# Reading a Nanobody Interface, One Edit at a Time

The target is a DUF6894 domain-containing protein from Methylobacterium, and the sequence used here may be only one domain of it.

Target sequence: MPLFYFHLHALSKLRQDEIGLELDSVEAAYLAAYHSVPGVAAELVREGLDPSQFKYVITNAKDRHLMTLPFSEALGAKVR

The binder is a nanobody, numbered sequentially along the chain rather than by an antibody scheme.

Starting binder: EVQLVESGGGLVQAGGSLRLSCVASGITLKDLPMAWYRQPPGNERDWVATIIKKHTHYADSVKGRFTVSRDNAKNTLYLQMNSLEPEDTATYYCWDIDNEIWGQGTLVTVSS

Co-folded model of the target and the binder:
């Protein structure tokens, strides 16, 4: 299975994902990121941070940029 | 065998528009995760846009100016590029993300 990395970005701050997650496809990576946002946003709020200023940058094992998912978009949109 | 062929590149003045096409053969593009990348002269390939089913994602530098879409009947992926800037000068590639298949690229040159 390909390995996908979920880096957390906010302005000048970067929380690099050094572990990754093995998933079948980039669509699976998008869904995993999308569904993880509420939980991660809650942790950011507990740290005193604004989740709407955060985004995922998703890459593959070759460090290729696959997508950017803003938390504001994931928290405000439905997945069907 | 699967092939991706880009077209629609050319010379355009700043502020202009172009539509790039990526025609697939040997694979059906419908719902297939696809991306556009670009390689400016003398630089690395940069991510431009990704489409997964109906969801689209864009690099900050092109957001609001570029639109990715597909025409399932023609098995073709498009990149509509508006308000072009000299910094958009590059060879543009389409990419089948999960199968790791690249097209050969189409050159876009934006002049002042």
């Amino acid at each position: 299975m390909p390995l996908f990395y979920f880096h957390l970005h906010a302005l000048s701050k970067l929380r690099q994902d050094e572990i990754g997650l093995e998933l079948d496809s980039v669509e699976a990576a998008y869904l995993a990121a999308y569904h993880s946002v509420p939980g991660v946003a809650a942790e950011l709020v507990r740290e005193g941070l604004d989740p709407s200023q955060f985004k995922y940058v998703i890459t593959n094992a070759k460090d290729r940029h696959l997508m950017t998912l803003p938390f504001s978009e994931a928290l405000g949109a439905k997945v069907r | 065998e699967v092939q991706l062929v880009e077209s629609g590149g050319g010379l355009v003045q700043a502020g202009g528009s172009l539509r790039l096409s990526c025609v697939a053969s040997g694979i059906t593009l419908k719902d297939l995760p696809m991306a556009w990348y670009r390689q400016p002269p003398g630089n690395e390939r940069d991510w431009v846009a990704t489409i997964i089913k109906k969801h689209t994602h864009y690099a900050d530098s092109v957001k609001g100016r570029f639109t990715v879409s597909r025409d399932n009947a023609k098995n073709t992926l498009y990149l509509q590029m508006n308000s072009l800037e000299p910094e958009d000068t590059a060879t543009y590639y389409c990419w089948d993300i999960d199968n790791e298949i690249w097209g050969q690229g189409t050159l876009v040159t934006v002049s002042s």

The site on the target combines a helix carrying Val26, Glu27 and Tyr30 with a strand running from Leu66 to Pro70. Ser25 sits in a loop beside the helix, and Lys62, Arg64 and His65 lie in another loop, leading into the strand. The surface is therefore mixed: greasy in the middle, with charges of both signs around it.

In the starting model, the binder's CDR2 lay over the helix and strand, its CDR3 reached Ser25, Val26, Lys62 and Arg64, and framework residues such as Trp47 covered the strand. Everything below is computed, not measured: the complexes are modelled structures, and the effects on binding are predictions made from them. Each variant carried one edit and was compared with the incumbent, the best design up to that point.

## 1. D98Y

Asp98 sat in CDR3. In the starting design it lay against the target's Ser25 and Val26 and hydrogen-bonded to the backbone of Val26. The edit exchanged a small, negatively charged side chain for a large, neutral aromatic one.

Introducing D98Y into the binder was predicted to lower its affinity for the target, so the incumbent stayed. The modelled Tyr98 kept all of those contacts, while His57 lost its hydrogen bond to the backbone of Thr68. The loss of negative charge may have mattered, though the local contacts alone don't explain the result.

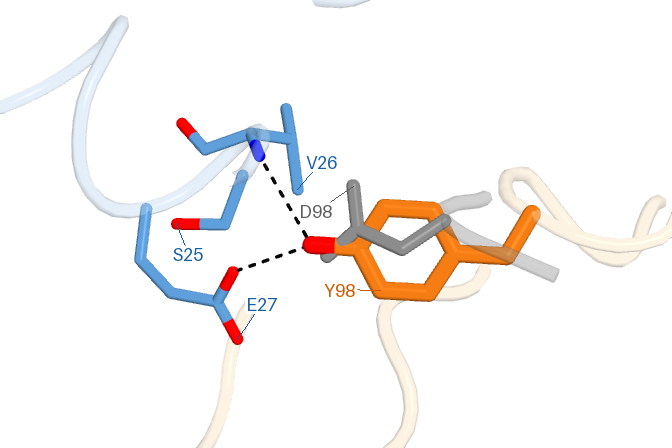
Close-up of D98Y, with the old side chain in gray, the new one in orange and the target's Ser25, Val26 and Glu27 in blue. Throughout, dashed lines are the polar contacts of just the one model drawn; the description keeps to bonds found in a majority of the models.

## 2. I52H

Ile52, in CDR2, was a central greasy contact, touching the target's Val26, Glu27, Tyr30 and Met67. Histidine is also mid-sized, but it is polar and aromatic.

With I52H in place, predicted binding deteriorated relative to the incumbent, which was retained. The binder also settled into a different modelled pose, where His52 met Tyr30, with a hydrogen bond, and Tyr34. Contact with Val26 and Met67 was gone. A polar ring was probably a poorer match for that greasy pocket, but the shift in pose makes a residue-by-residue comparison uncertain.

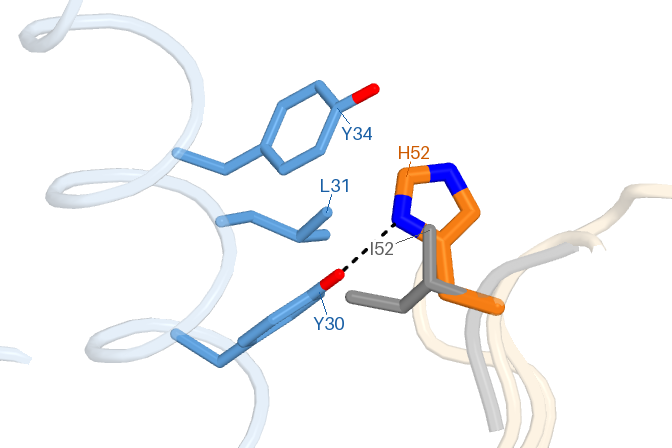
Close-up of I52H, with the old binder laid onto the new pose and the target's Tyr30, Leu31 and Tyr34 shown.

## 3. K53L

Lys53, also in CDR2, lay along the target's Glu27 and formed a salt bridge with it. Leucine gave up the charge but kept a fairly long, nonpolar side chain.

When K53L was introduced, the complex with the target was predicted to be no tighter and no weaker, and the incumbent was kept. Leu53 still touched Glu27 and added contacts with Tyr30 and Leu31. The likely reading is a trade, with new nonpolar contact making up for the lost salt bridge.

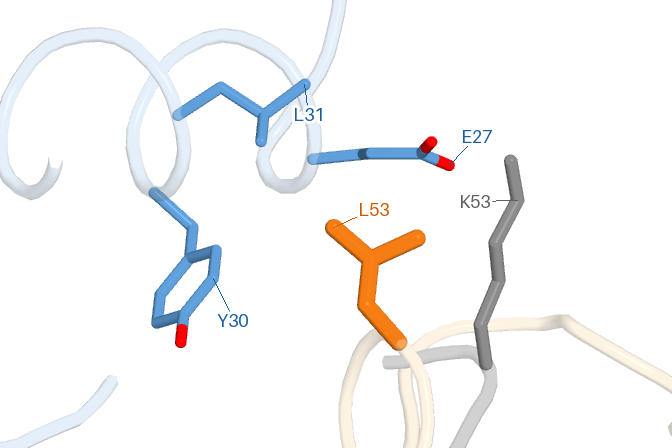
Close-up of K53L beside the target's Glu27, Tyr30 and Leu31.

## 4. T50S

Thr50, at the start of CDR2, hydrogen-bonded to the backbone of the target's Leu66. Serine keeps the hydroxyl and drops a methyl group, about as small a change as a side chain can undergo.

Introducing T50S into the binder was expected to reduce its affinity for the target, and the incumbent stood. Ser50 kept the hydrogen bond to Leu66, but contacts elsewhere thinned out: Trp47 lost its own bond to the Leu66 backbone, Ile52 left Tyr30 and Asp98 left Ser25. The missing methyl may have loosened the fit here.

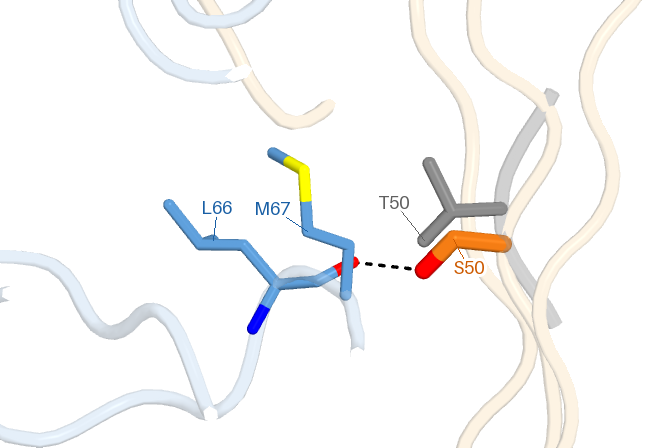
Close-up of T50S near the target's Leu66 and Met67.

## 5. D98P

This variant returned to Asp98, still in contact with the target's Ser25 and Val26 and hydrogen-bonded to the Val26 backbone. Proline is compact and rigid, and its side chain can't form hydrogen bonds.

Entry for D98P: relative to the incumbent, binding was predicted to worsen, and the edit was dropped. Pro98 made no lasting contact with the target. Ile52 also lost Tyr30, and His57 lost its bond to the Thr68 backbone. The simplest inference is that a nonpolar residue could not replace aspartate's polar contact.

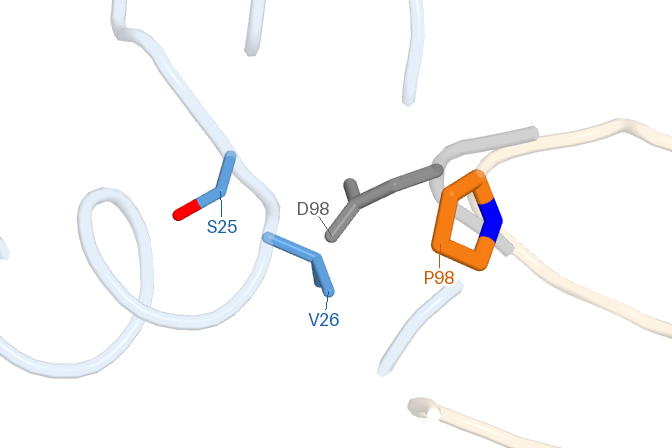
Close-up of D98P with the target's Ser25 and Val26.

## 6. I97L

Ile97, next door in CDR3, rested against the target's Val26. Leucine has the same number of atoms and the same greasy character, with its branch one carbon farther out.

When I97L was introduced, the complex was predicted to be tighter, and this variant became the new incumbent. Leu97 still met Val26. Around it, Tyr37 gained Arg64 and Thr50 gained Met67, while Ile52 lost Val26, Trp95 lost Leu66 and Trp102 lost Arg64. With gains and losses this mixed, the contacts don't really account for the improvement.

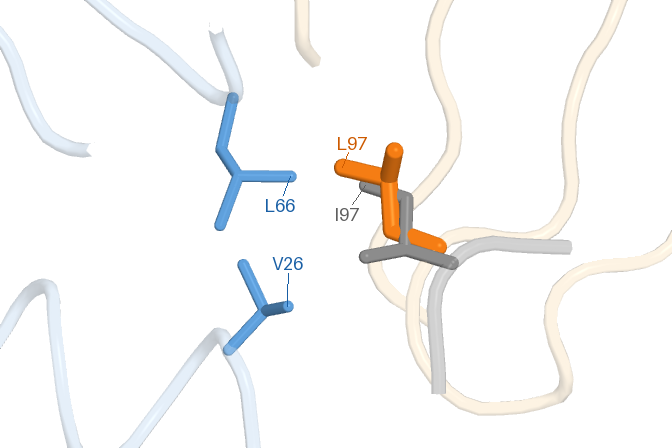
Close-up of I97L near the target's Val26 and Leu66.

## 7. I52K

In the new incumbent, Ile52 touched the target's Glu27, Tyr30 and Met67. Lysine is longer and positively charged, so it might have reached for Glu27, at the price of placing a charge among nonpolar neighbors.

Introducing I52K into the binder was predicted to lower its affinity sharply, and the incumbent remained. The modelling did not settle on a trustworthy arrangement, so there are no new contacts to interpret. A charge in a largely greasy spot is a plausible cause.

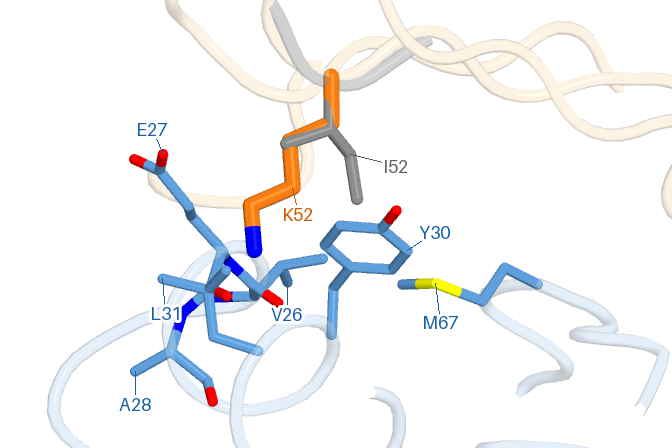
Close-up of I52K laid onto the earlier design's pose, with the target's Val26, Glu27, Ala28, Tyr30, Leu31 and Met67.

## 8. L97P

Leu97, now part of the incumbent, lay against the target's Val26. Proline is also nonpolar, but smaller and stiffer.

Entry for L97P: relative to the incumbent, predicted binding held steady, and Leu97 was kept. Pro97 touched both Val26 and Leu66. Several neighboring contacts returned to their starting arrangement, with Ile52 back on Val26, Trp95 on Leu66 and Trp102 on Arg64, while Tyr37 and Thr50 gave up their recent gains. The nonpolar character shared by both residues may be what this position chiefly needs.

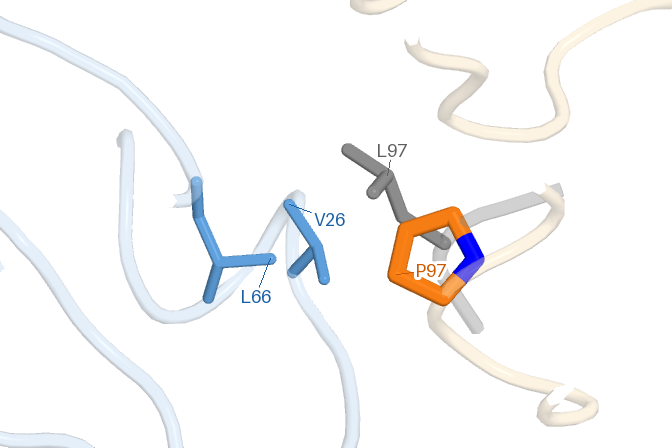
Close-up of L97P near the target's Val26 and Leu66.

## 9. W95F

Trp95, at the start of CDR3, lay against the target's Arg64. Phenylalanine is also aromatic, but smaller.

When W95F was introduced, the complex was predicted to be tighter, and the edit was carried forward. Phe95 kept the contact with Arg64, and no other contact changed. An aromatic ring suits the flank of an arginine, and the smaller one may simply have fitted better, though the contact list can't confirm that.

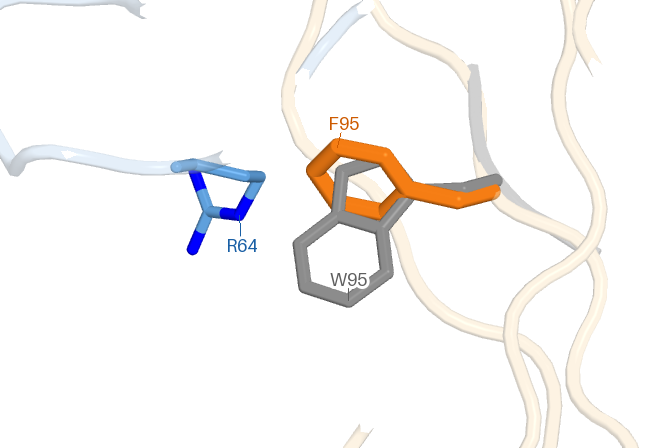
Close-up of W95F against the target's Arg64.

## 10. K54R

Lys54, in CDR2, had no steady contact with the target. Arginine keeps the positive charge and adds a bulkier end group.

Introducing K54R into the binder was predicted to leave its affinity for the target essentially unchanged, so the incumbent kept its lysine. Arg54 made only marginal contact with the target's Arg80. Two positive charges offer each other little, which fits the flat result.

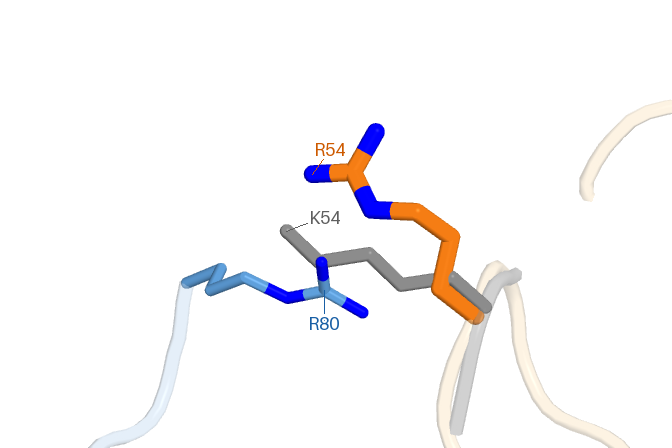
Close-up of K54R and the target's Arg80.

## 11. D98Y

The first edit was tried again, now in a binder carrying Leu97 and Phe95. Asp98 still touched the target's Ser25 and Val26 and hydrogen-bonded to the Val26 backbone.

Entry for D98Y: relative to the incumbent, binding was predicted to deteriorate badly, and the aspartate stayed. This time Tyr98 held no steady contact with the target, although Ile52 regained Val26. The bulky, neutral ring seems a poor substitute for a small, charged side chain in this setting too.

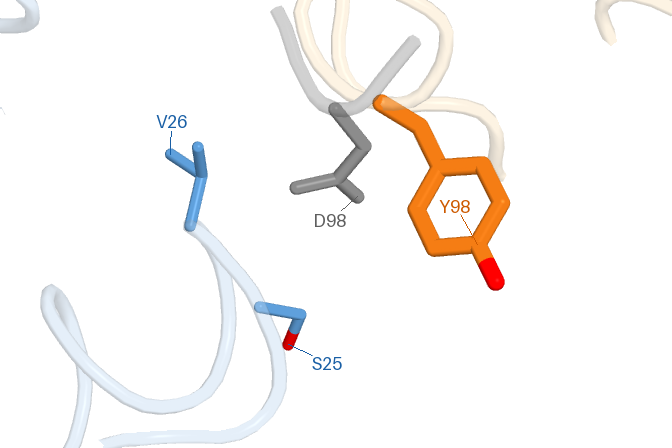
Close-up of D98Y in the updated binder, with the target's Ser25 and Val26.

## 12. D98Q

Asp98 had the same contacts as before. Glutamine is polar and can hydrogen-bond, but it is longer and carries no charge.

When D98Q was introduced, the complex was predicted to be much weaker, and the incumbent was unchanged. Gln98 found no steady place on the target, losing Ser25 and Val26 alike. Polarity alone was apparently not enough; the extra length, the missing charge or both may be to blame.

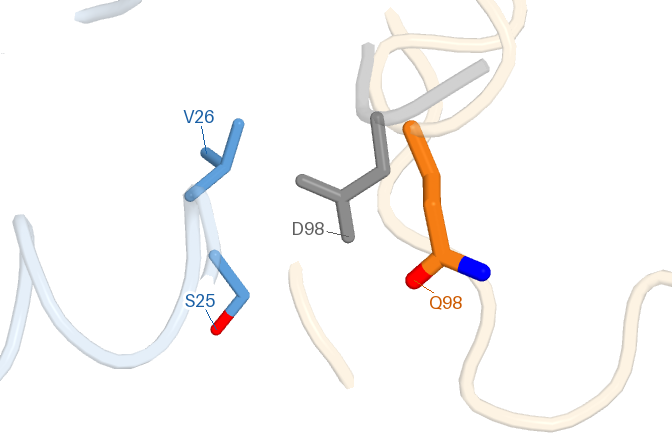
Close-up of D98Q with the target's Ser25 and Val26.

## 13. K53A

Lys53 still lay against the target's Glu27 and paired with it in a salt bridge. Alanine removed both the charge and nearly all of the side chain's length.

Introducing K53A into the binder was predicted to lower its affinity for the target, and the lysine was kept. Ala53 made no steady contact. Leucine had held level at this position in the starting design, so reach may matter here more than charge as such.

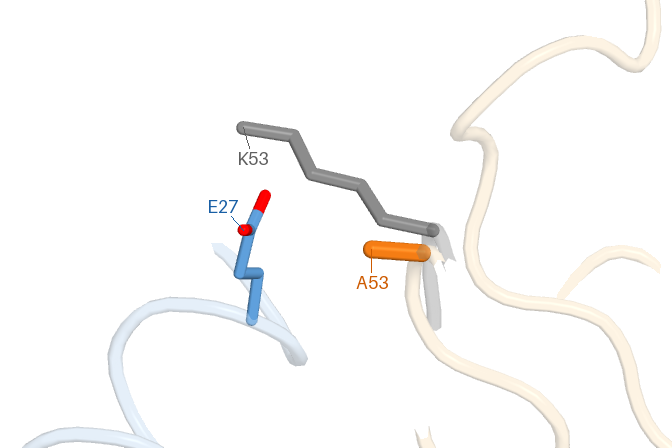
Close-up of K53A facing the target's Glu27.

## 14. D98L

Asp98, with its contacts to Ser25 and Val26 intact, was next exchanged for leucine, which is similar in size but entirely nonpolar.

Entry for D98L: relative to the incumbent, binding was predicted to fall steeply, and the edit was not kept. Leu98 made no steady contact with the target, and Pro33 lost Val26 even as Ile52 regained it. A nonpolar side chain cannot supply aspartate's hydrogen bond, and having Val26 nearby did not make up for that.

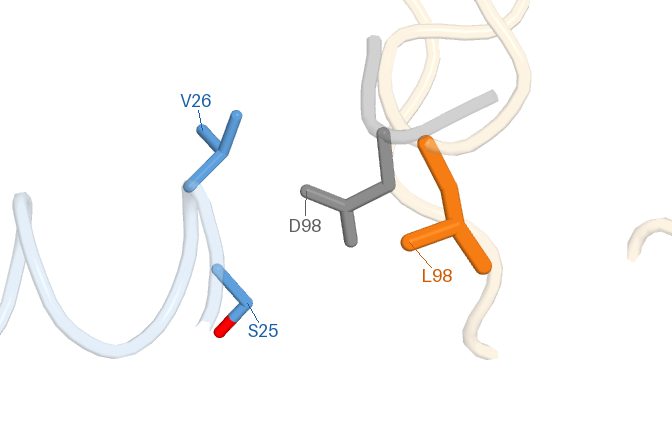
Close-up of D98L with the target's Ser25 and Val26.

## 15. P33R

Pro33, the CDR1 contact, lay against the target's Val26. Arginine is long and positively charged, and the target's Glu27 was close by.

When P33R was introduced, the complex was predicted to be far weaker, and the proline stayed. Arg33 did form a salt bridge with Glu27 and still touched Val26. However, Asp98 lost Ser25 and its hydrogen bond to the Val26 backbone, and His55 lost Tyr30. The larger side chain probably disturbed its surroundings more than the new salt bridge could repay.

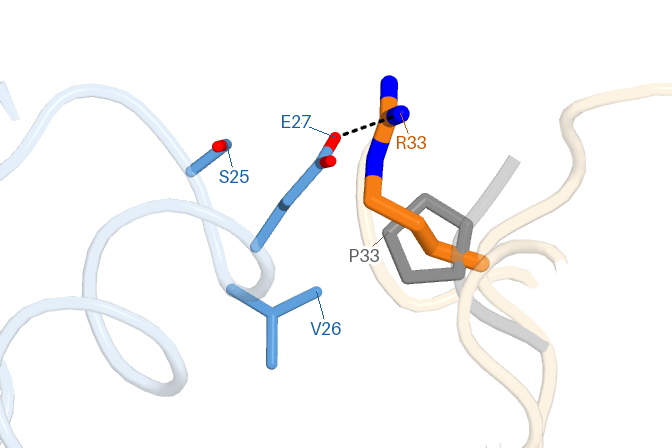
Close-up of P33R near the target's Ser25, Val26 and Glu27.

## 16. H57F

His57, toward the end of CDR2, lay against the target's Tyr30 and Met67. Phenylalanine kept an aromatic ring but made it nonpolar.

Introducing H57F into the binder was predicted to raise its affinity for the target, and the variant became the incumbent. Phe57 touched the same two residues. A greasier ring is a natural partner for a tyrosine and a methionine, which may explain the gain.

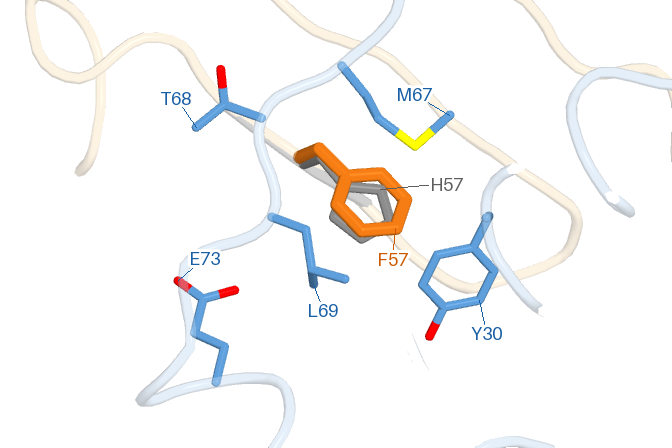
Close-up of H57F with the target's Tyr30, Met67, Thr68, Leu69 and Glu73.

## 17. D98S

Asp98 still held Ser25 and the backbone of Val26. Serine is small and polar, but it is shorter and uncharged.

Entry for D98S: relative to the incumbent, predicted binding declined, and the aspartate was retained. Ser98 made no steady contact with the target. Being small and polar was evidently not sufficient in the model, perhaps because serine lacks aspartate's charge and some of its reach.

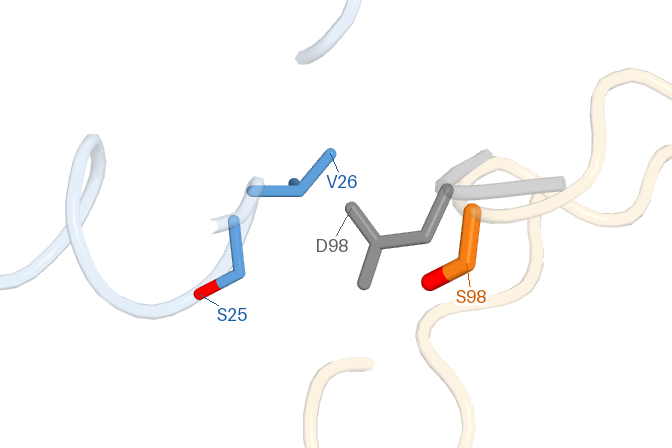
Close-up of D98S with the target's Ser25 and Val26.

## The final design

The best design was the variant from trial 16, which carries I97L, W95F and H57F. Its binding was predicted to be far stronger than the starting binder's, and its modelled interface was confident.

Final binder: EVQLVESGGGLVQAGGSLRLSCVASGITLKDLPMAWYRQPPGNERDWVATIIKKHTFYADSVKGRFTVSRDNAKNTLYLQMNSLEPEDTATYYCFDLDNEIWGQGTLVTVSS

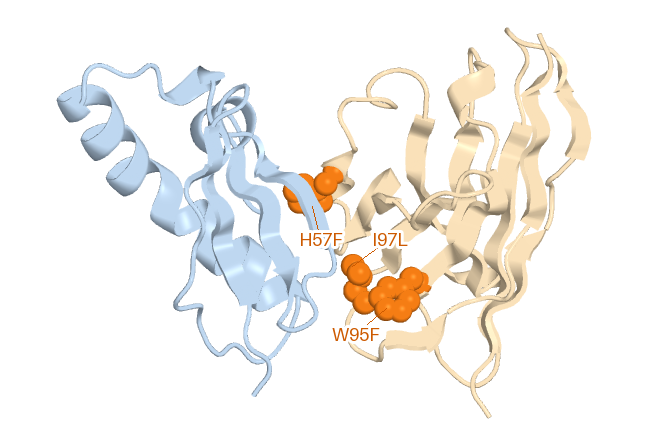
The whole final complex, with the target in pale blue, the binder in pale orange and the side chains that differ from the start as orange spheres.

## What this target wants from a binder

The predictions favor a greasy center. Position 52 calls for a nonpolar side chain such as isoleucine over Glu27, Tyr30 and Met67; histidine and lysine both did worse. Position 57 favors a nonpolar aromatic against Tyr30 and Met67. Position 97 favors a nonpolar residue near Val26: leucine was predicted to beat isoleucine, and proline matched leucine. At position 95, phenylalanine was preferred to tryptophan against Arg64.

The clearest demand is at position 98, where aspartate outperformed tyrosine, proline, glutamine, leucine and serine. All five lack its negative charge, and most also lost its contacts with Ser25 and Val26, so this residue is best left alone.

Position 53 needs a side chain that reaches the helix: lysine and leucine were predicted to be about equal, and alanine fell short. Threonine is favored over serine at position 50, and a compact proline over arginine at position 33. Position 54 seems to matter little, at least between lysine and arginine.

Around the rim, opposite charges pair up. In the final model, binder Asp60 meets Lys55, Lys63 meets Glu73, and Glu100 meets Lys62 and Arg64. Trp47 also covers much of the strand. None of these residues was varied, so their importance is inferred from contacts alone.

The broader caution is that one added contact does not guarantee a gain. P33R won a salt bridge and was still predicted to bind far worse, so an edit is best judged by what it does to its neighbors as well.